Student: The target is Cmr5, a protein associated with the CRISPR type III-B/RAMP module, from Methylacidimicrobium: MQNLEQERACHALKQSKEKNFSRQDVSKLPALILGNGLLATAAFALDGRSRSRMAAAMDAIADHLANRKLTKKRSAEEMLDELSTKNSLNLRLATEEALAYLVYLKRFARNDQEK

The starting design is a 65-residue minibinder: DEAELERLERKMAKLAKRIRKAFKEKGAEVEPIEDDTALMAALAPDLMREHNKYFRRYQRVLAAQ

Predicted structure:
């Protein structure tokens, strides 16, 4: 039987090994989401030129949300497009899951003292 | 109450597309600001103000449940 906490932890650990984000990048995301919402935070992270590491963390979140069937698409850009264009989207559930997942992503993200 | 949450969610979703575009267009023109929330506001002041009006209402409705 799959445990949701175990699913969050295992996915976050794998993403922390595969993607180029740091604990510093990940640690900013809960406050940004709580203060500005998931959509604005995702839009901010996807600024293409100056926040590629924060975008990578948002990609990890998007992949997890897709595993949980809260979105259909797996990248942060596609997730933002999906959440922005649907009339009957449950943004609340996606946001709650993103915040719960971020507990584990913060825990496993590597410390990056040189960037 | 649920209808209000859904309405506010739709409003924020529509704004998110415009906000994304503004962030992309203005990202190179705005000097770095250490406070990321302040940077968001600097990149798209009017859009973020409107979005946060709906977001604060949304938070109040959620808290009332």
């Amino acid at each position: 039987m799959q445990n949701l906490e175990q699913e969050r932890a295992c996915h976050a650990l794998k993403q922390s090994k595969e993607k180029n984000f740091s604990r510093q990048d990940v640690s900013k995301l809960p406050a940004l989401i709580l203060g500005n919402g998931l959509l604005a935070t995702a839009a901010f992270a996807l600024d293409g030129r100056s926040r590629s590491r924060m975008a990578a963390a948002m990609d990890a979140i998007a992949d997890h949300l897709a595993n949980r069937k809260l979105t259909k698409k797996r990248s942060a850009e596609e997730m933002l497009d999906e959440l922005s264009t649907k009339n009957s989207l449950n943004l609340r559930l996606a946001t709650e899951e993103a915040l719960a997942y971020l507990v584990y992503l913060k825990r496993f993200a590597r410390n990056d003292q040189e960037k | 109450d649920e209808a209000e949450l859904e309405r506010l969610e739709r409003k924020m979703a529509k704004l998110a597309k415009r906000i994304r575009k503004a962030f992309k267009e203005k990202g190179a023109e705005v000097e770095p600001i250490e406070d990321d929330t302040a940077l968001m506001a600097a990149l798209a002041p009017d859009l973020m103000r409107e979005h946060n009006k709906y977001f604060r209402r949304y938070q109040r409705v959620l808290a009332a449940q």

Where do they meet?

Tutor: Every structure and outcome here is a computed prediction, with nothing measured in the laboratory. The binder's first helix runs past target Leu39, Ala43, Leu80, Ser84 and Leu91. Its second covers target Leu32, Asn36 and Phe44, and its third meets target Leu34 through Gly37, plus Arg92. In each round, the substituted residues are the binder's and the partners they touch are the target's.

Student: The first round is Ile19Leu, in helix 1, where isoleucine only grazes Ala43. Is the binder improved?

Tutor: It appears so in the prediction, and this becomes the working design. Leucine lightly touches both Ala40 and Ala43. Moving the branch away from the backbone probably suits the helix and this small nonpolar patch.

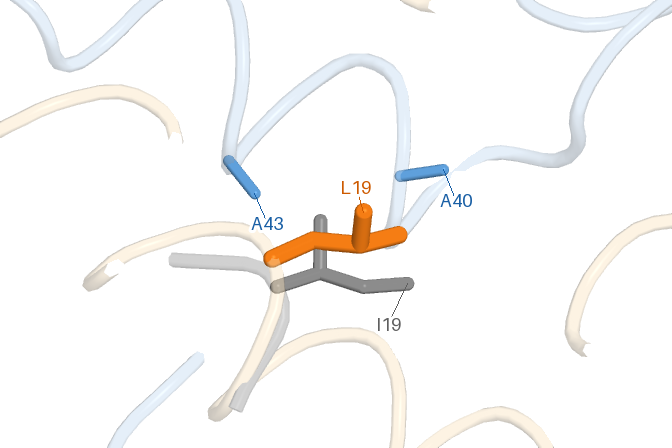
Ile19Leu beside target Ala40 and Ala43, with the old side chain gray, the new one orange and target residues blue. In every panel, a dashed line is a polar contact in that particular model; the description keeps to bonds found in a majority of the models.

Student: Say we make Glu2Leu/Leu19Gly/Leu43Met. Glu2 forms a salt bridge with Arg92, Leu19 brushes the alanines, and Leu43, in helix 2, rests on Phe44. Gain, loss or no real change?

Tutor: A predicted loss. Positions 2 and 19 lose contact, methionine only skims Phe44, and binder Gln59 loses its hydrogen bond to the Leu34 backbone. Thinner nonpolar packing may be responsible, though no single substitution can be blamed.

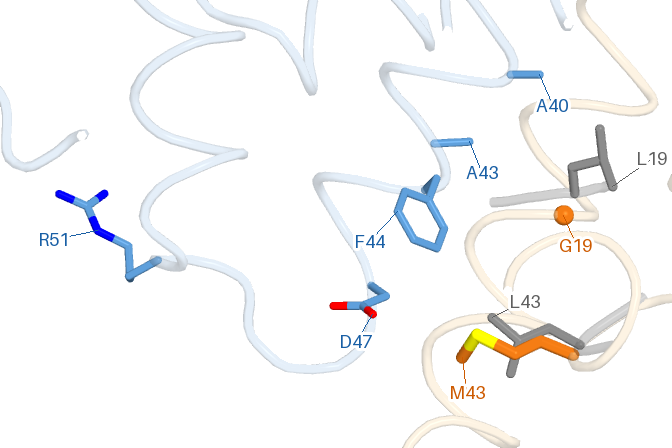
Leu43Met and Leu19Gly near target Ala40, Ala43 and Phe44.

Student: In helix 1, Ala13 grazes Leu39 and Leu83, Lys17 lies against Ser84, and Arg20 against Ala43, Leu46 and Leu80. How would Ala13Gly/Lys17Leu/Arg20Leu change engagement?

Tutor: It strengthens predicted engagement, and all three enter the working design. Glycine sits lightly by Leu39 and Ser84, while the leucines keep their predecessors' partners. Uncharged side chains plausibly suit this largely nonpolar surface, but the credit belongs to the group.

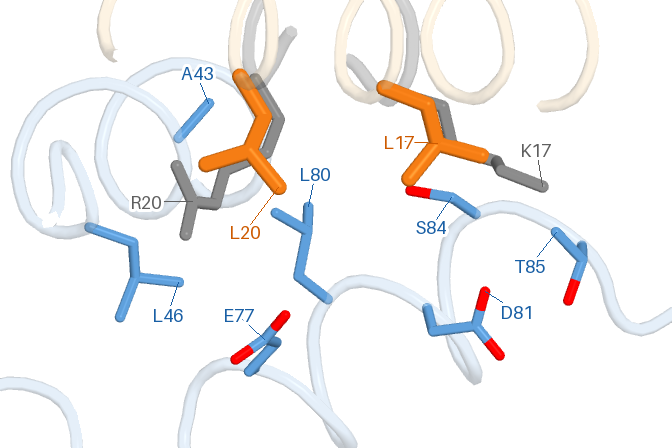
Arg20Leu and Lys17Leu near target Ala43, Leu46, Leu80 and Ser84.

Student: Glu9, in helix 1, touches Leu91 and pairs with Arg92. Leu39, in helix 2, meets Phe44, and Phe55, in helix 3, covers Leu34 through Gly37. Does Glu9Tyr/Leu39Ile/Phe55Met leave affinity intact?

Tutor: No, predicted affinity drops sharply. Tyrosine hydrogen-bonds to the backbone from Leu83 through Asn87 and isoleucine keeps Phe44, but methionine reaches only Asn36. Both salt bridges to Arg92 vanish, as does the contact of binder Leu43 with Phe44. Losing the flat ring over the glycines may outweigh the new bonds.

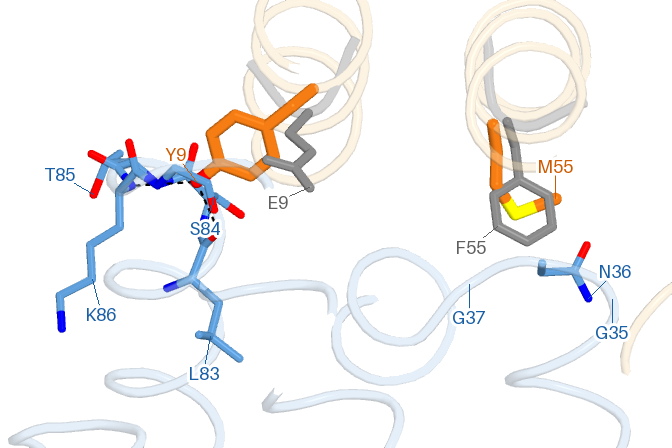
Glu9Tyr and Phe55Met with target Gly35 through Gly37 and Leu83 through Asn87.

Student: Would Leu17Glu/Ala28Glu/Asn52Leu improve on the working design? Leu17 rests on Ser84, Ala28 in a loop grazes Arg49, and Asn52 in helix 3 grazes Asn36.

Tutor: No, it is predicted to be a large step backward. The binder cannot be placed reliably, so its contacts are unknown. A glutamate near target Asp81 might be repelled, but that is conjecture.

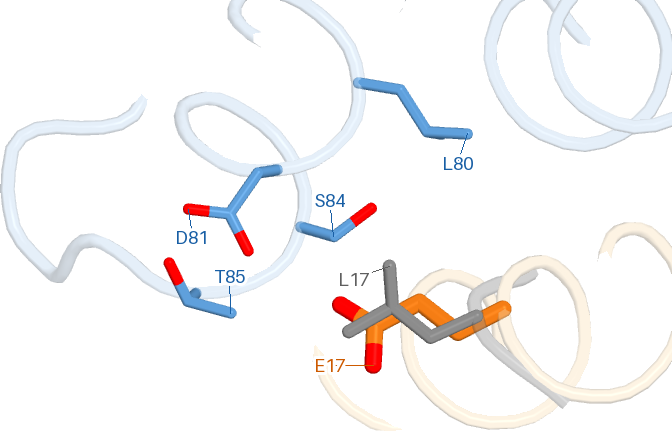
Leu17Glu, laid onto the earlier design's pose, near target Leu80, Asp81 and Ser84.

Student: In helix 1, Arg10 brushes Asn87 and Lys26 has no lasting partner; Asn52 is still near Asn36. With Arg10Leu/Lys26Glu/Asn52Thr, would the binder hold more firmly?

Tutor: No, about as firmly, by prediction, so we keep the working design. Leucine skims Ser84 and Asn87, and the other two make no stable contact, suggesting peripheral positions. Binder Met40 also slips off Ala40, and Leu43 off Phe44, without evident cost.

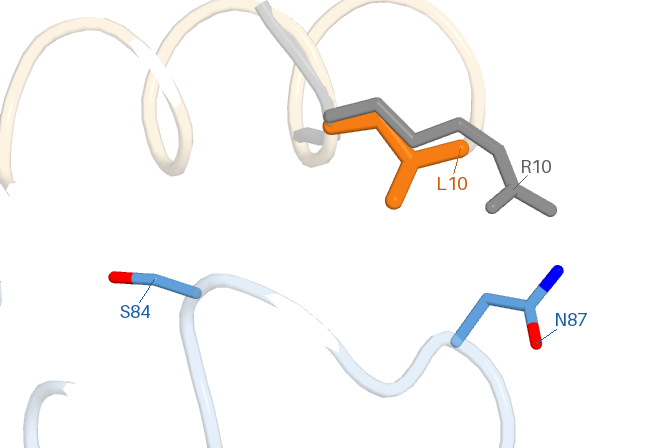
Arg10Leu beside target Ser84 and Asn87.

Student: Tyr58, in helix 3, just reaches Arg92. Is the binder improved by Tyr58Phe?

Tutor: It appears not; predicted binding worsens. Yet phenylalanine sits more fully against Arg92, and binder Asn52 gains a hydrogen bond to Asn36. The contacts don't explain the loss, though the only chemical difference is the missing hydroxyl.

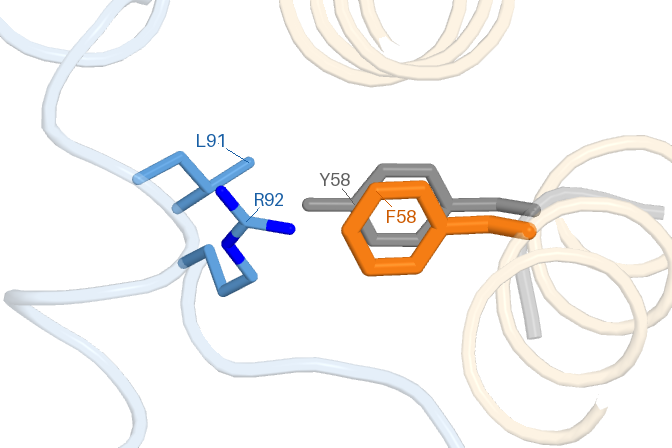
Tyr58Phe beside target Leu91 and Arg92.

Student: Say we try Glu9Leu/Leu19Tyr/Leu20Phe. Glu9 meets Leu91 and Arg92, Leu19 the alanines, and Leu20 Ala43, Leu46 and Leu80. Gain, loss or neither?

Tutor: A large predicted loss. Leu9 lies against Asn87, Ser88 and Leu91, without the salt bridge. Tyrosine meets Ala43 and Phe44, and phenylalanine extends to Glu77. Binder Lys24 loses Asp47, and Thr37 its hydrogen bond to Asn36, so the adjacent rings may be displacing the binder.

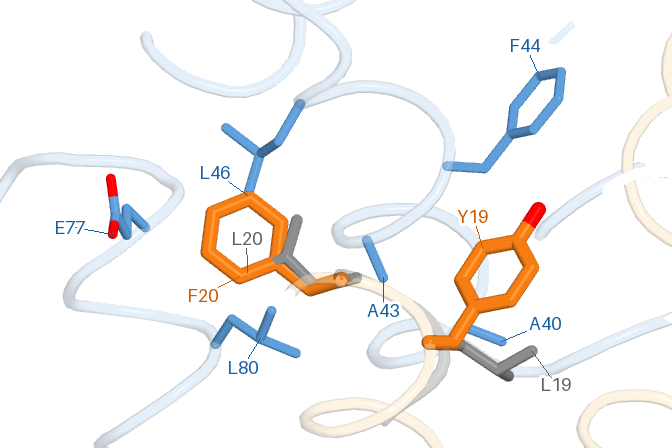
Leu20Phe and Leu19Tyr among target Ala43, Phe44, Leu46, Glu77 and Leu80.

Student: How would Asn52Asp alone change engagement, given that asparagine's light touch on Asn36?

Tutor: It leaves predicted engagement essentially unchanged and is not kept. Aspartate, similar in shape, touches Asn36 just as lightly, so the charge seems to matter little here.

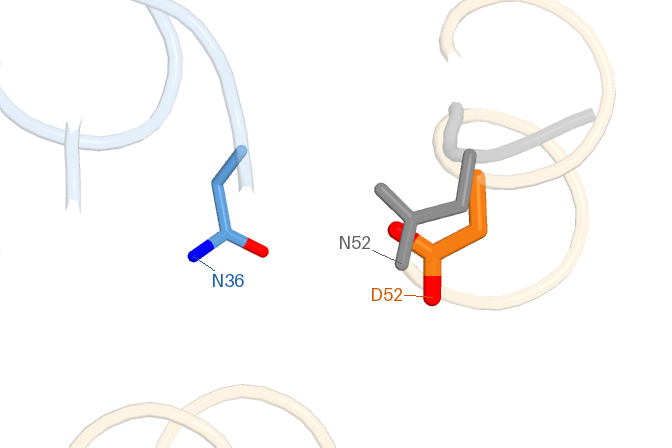
Asn52Asp beside target Asn36.

Student: Glu2, at the start of helix 1, pairs with Arg92. Does Glu2Lys leave affinity intact?

Tutor: Yes, predicted affinity is intact, though we stay with glutamate. Lysine finds no partner, and binder Glu9 loses its bridge to Arg92 too. These pairs probably contribute little, as is common for salt bridges exposed to water.

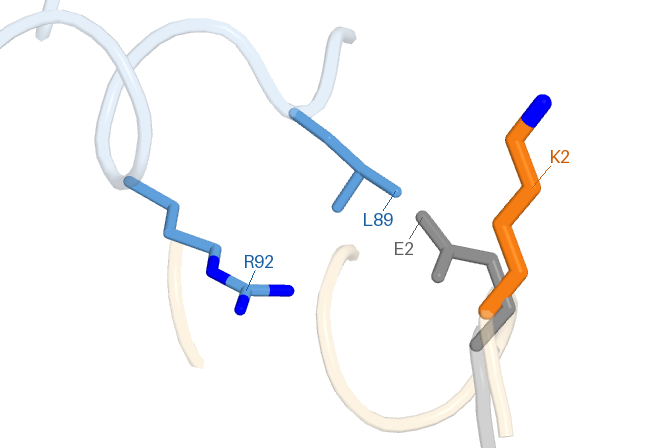
Glu2Lys near target Leu89 and Arg92.

Student: Would Leu20Arg/Leu43Phe/Phe55Tyr improve on the working design? Leu20 lies among Ala43, Leu46 and Leu80, Leu43 on Phe44, and Phe55 over Leu34 through Gly37.

Tutor: No, a predicted step backward. Arginine gives up Leu46 but pairs with Glu77, phenylalanine keeps Phe44, and tyrosine adds hydrogen bonds to the backbone of Ile33 and Leu34. The new polar contacts may not repay the cost of shedding water, although the three effects can't be separated.

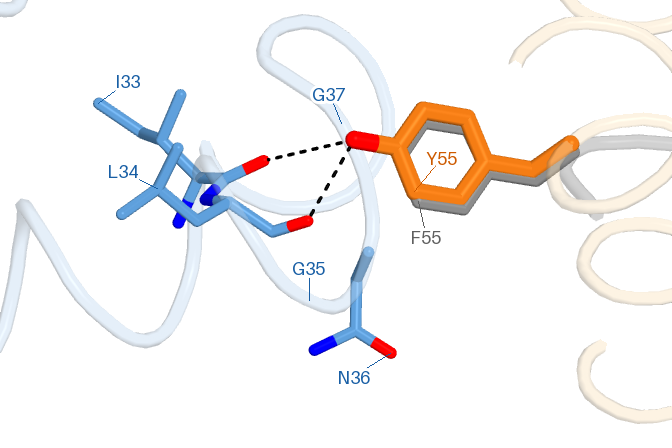
Phe55Tyr against target Ile33 through Gly37.

Student: Leu19 brushes Ala40 and Ala43. With Leu19Met, would the binder hold more firmly?

Tutor: No, it is expected to hold about as firmly, and leucine stays. Methionine settles against Ala40, while binder Leu43 loses Phe44. Either medium-sized nonpolar chain seems to serve at position 19.

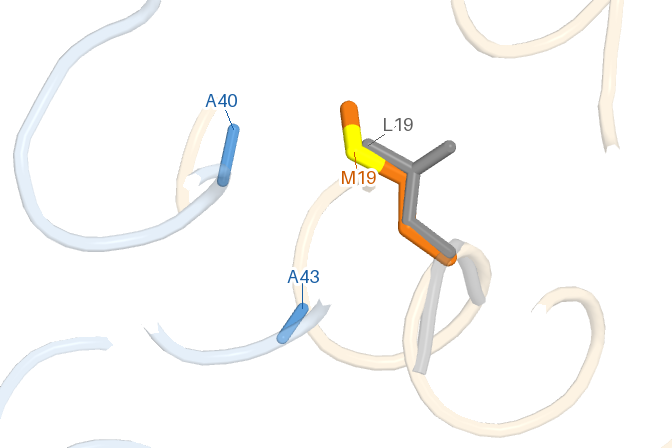
Leu19Met beside target Ala40 and Ala43.

Student: Asp36, in helix 2, forms a salt bridge with Lys28 and lies against Leu32 and Phe44. Does Asp36Gly improve the binder?

Tutor: It appears not; the prediction hardly changes, and aspartate stays. Glycine only skims Leu32 and Phe44, the bridge is gone, and binder Met40 loses Ala40. Despite its contacts, the aspartate apparently adds little overall.

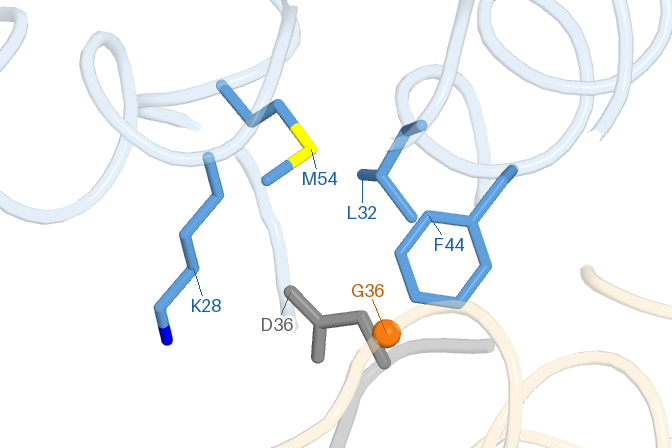
Asp36Gly near target Lys28, Leu32 and Phe44.

Student: Say we introduce Glu9Asp/Leu17His/Met48Leu. Glu9 meets Leu91 and Arg92, Leu17 meets Ser84, and Met48, in helix 3, grazes Asn36. Gain, loss or no real change?

Tutor: A predicted loss. Aspartate touches Leu91 and hydrogen-bonds to the Ser88 backbone, histidine bonds to Ser84, and leucine still grazes Asn36. Both Arg92 bridges go, along with the bond from binder Thr37 to Asn36. Since losing those bridges was tolerated earlier, I suspect that lost bond or the more polar residue at 17.

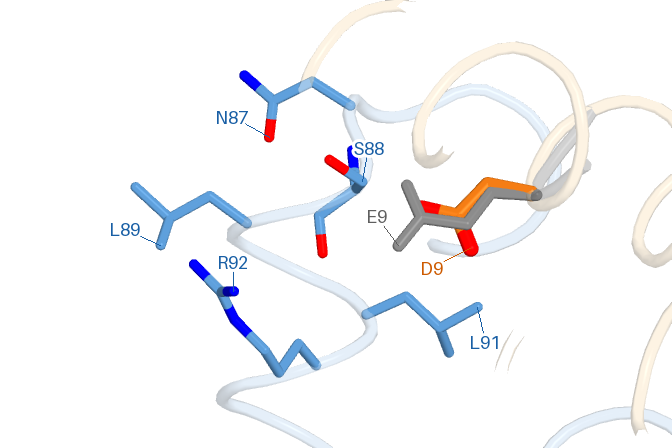
Glu9Asp near target Ser88, Leu91 and Arg92.

Student: Leu20 contacts Ala43, Leu46 and Leu80, Glu25 in helix 1 brushes Arg49, and Asn52 brushes Asn36. How would Leu20Ala/Glu25Ala/Asn52Gln change engagement?

Tutor: Predicted engagement stays about the same, so nothing is carried forward. Ala20 keeps only Ala43, Ala25 has no partner, and glutamine hydrogen-bonds to Asn36 and the Gly35 backbone. Either those bonds offset the lost packing, or position 20 needs little bulk.

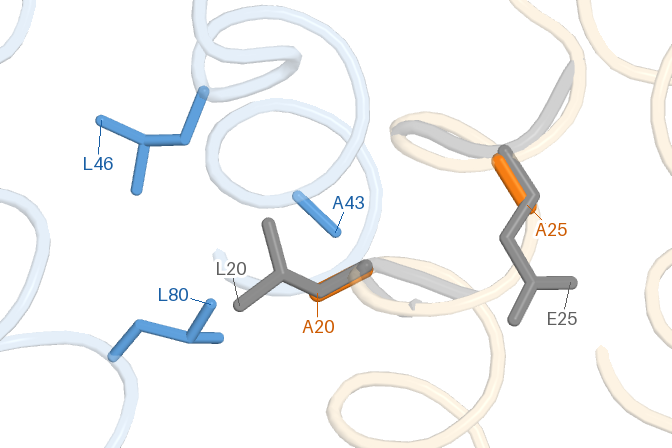
Leu20Ala and Glu25Ala, with target Ala43, Leu46 and Leu80.

Student: Phe23, in helix 1, rests on Ala43 and Phe44, Leu43 also meets Phe44, and the terminal Gln65 grazes Arg92. Does Phe23Met/Leu43Val/Gln65Leu leave affinity intact?

Tutor: No, predicted affinity falls steeply. Methionine keeps Phe44 but trades Ala43 for Asp47, valine loses contact, and Leu65 still only grazes Arg92. Weakening two sides of the cluster around Phe44 at once is a plausible cause.

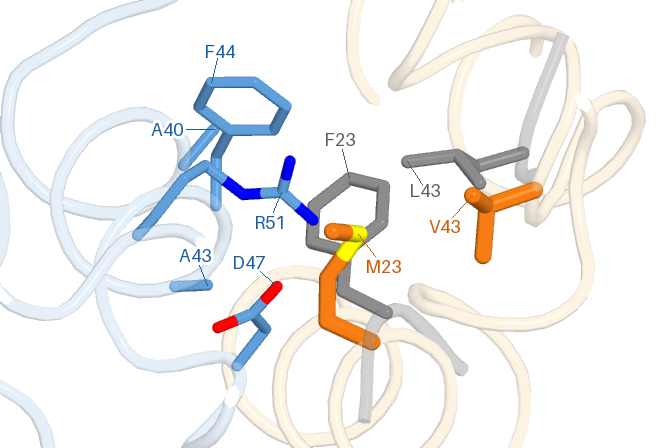
Phe23Met and Leu43Val near target Ala43, Phe44 and Asp47.

Student: Arg10 lightly touches Asn87. Would Arg10Met improve on the working design?

Tutor: No, the two are predicted to be roughly equal, and arginine stays. Methionine leans on Lys86 instead, probably too near the edge of the site to matter.

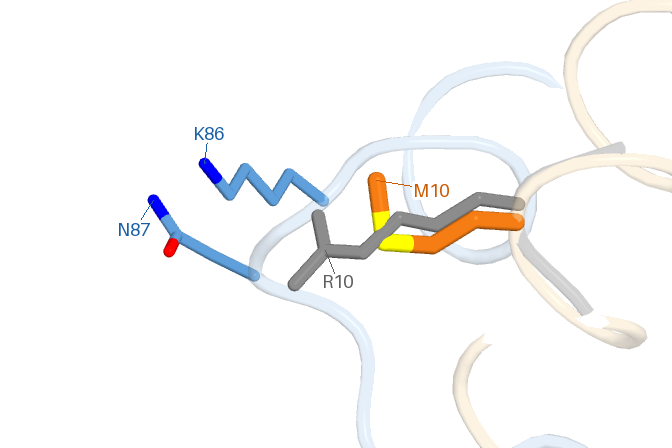
Arg10Met beside target Lys86 and Asn87.

Student: Glu2 has its salt bridge to Arg92. With Glu2Asp, would the hold be firmer?

Tutor: No, the modelled hold is about as firm, and glutamate stays. The shorter acid only just reaches Arg92, which again suggests the bridge is dispensable.

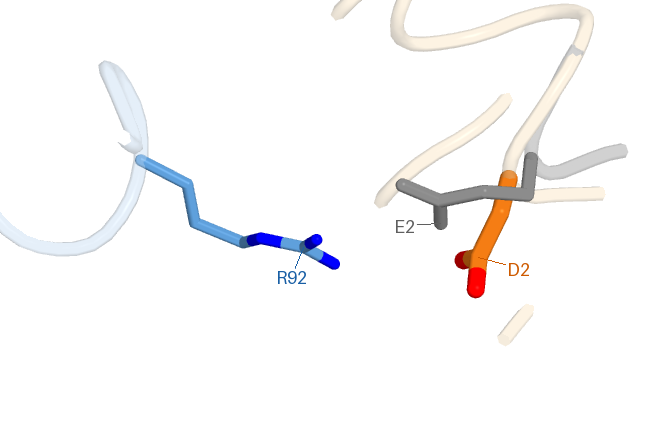
Glu2Asp beside target Arg92.

Student: Leu17 rests on Ser84 and Leu43 on Phe44. Lys24, in helix 1, lies against Asp47, and its backbone hydrogen-bonds to Arg49. Is the binder improved by Leu17Phe/Lys24Tyr/Leu43Phe?

Tutor: It appears not; predicted binding is far worse. No trustworthy placement emerges, so there are no new contacts to read. Three added rings might crowd the interface, but that is uncertain.

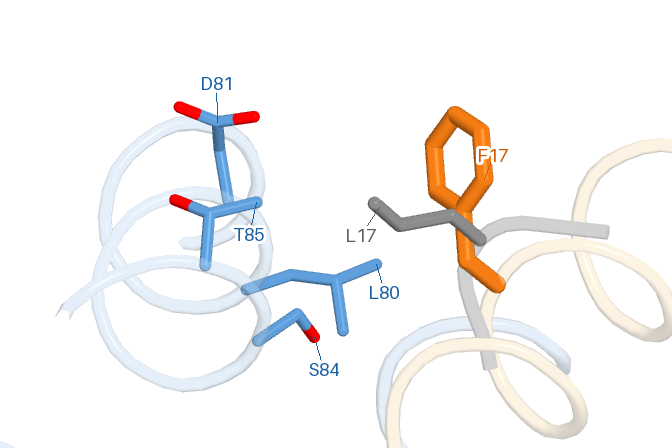
Leu17Phe, laid onto the earlier design's pose, near target Leu80, Asp81 and Ser84.

Student: Which design comes out best overall?

Tutor: The one from round three, carrying Ala13Gly/Lys17Leu/Ile19Leu/Arg20Leu. It is predicted to bind better than the start, with a confidently modelled interface: DEAELERLERKMGKLALRLLKAFKEKGAEVEPIEDDTALMAALAPDLMREHNKYFRRYQRVLAAQ

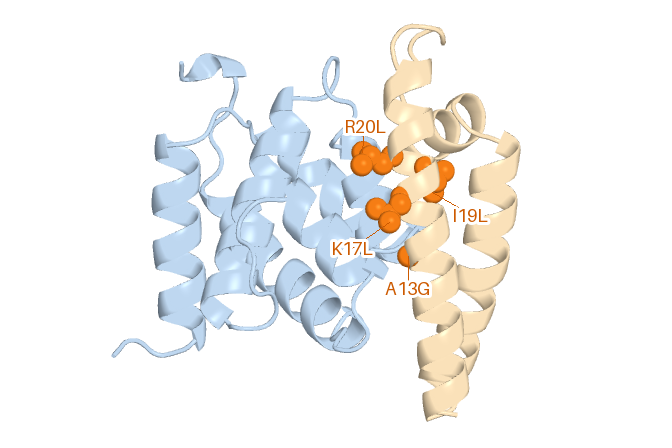
The whole final complex, with the target pale blue, the binder pale orange and side chains that differ from the start as orange spheres.

Student: So what does this target want from a binder?

Tutor: The predictions favor moderately sized nonpolar side chains along helix 1: leucine or methionine at 19, by target Ala40 and Ala43, and leucines at 17 and 20, toward target Ser84 and Leu80. The evidence for 17 and 20 comes from grouped substitutions, and one group tolerates alanine at 20.

They also favor keeping binder Phe23, Leu39, Met40 and Leu43 around target Phe44, Phe55 over the target's Gly35 and Gly37, and the hydrogen bonds from binder Thr37 and Gln59, though none is tested alone. Tyr58 is preferred to phenylalanine. Binder positions 2, 10, 36 and 52 look permissive.

The predictions discourage crowding positions 17, 19 and 20 with aromatic rings, and every group that replaces Glu9, Leu17 or Leu43 fares worse. Extra hydrogen bonds and salt bridges often appear in variants predicted to bind less well, so avoid giving up nonpolar fit to gain them.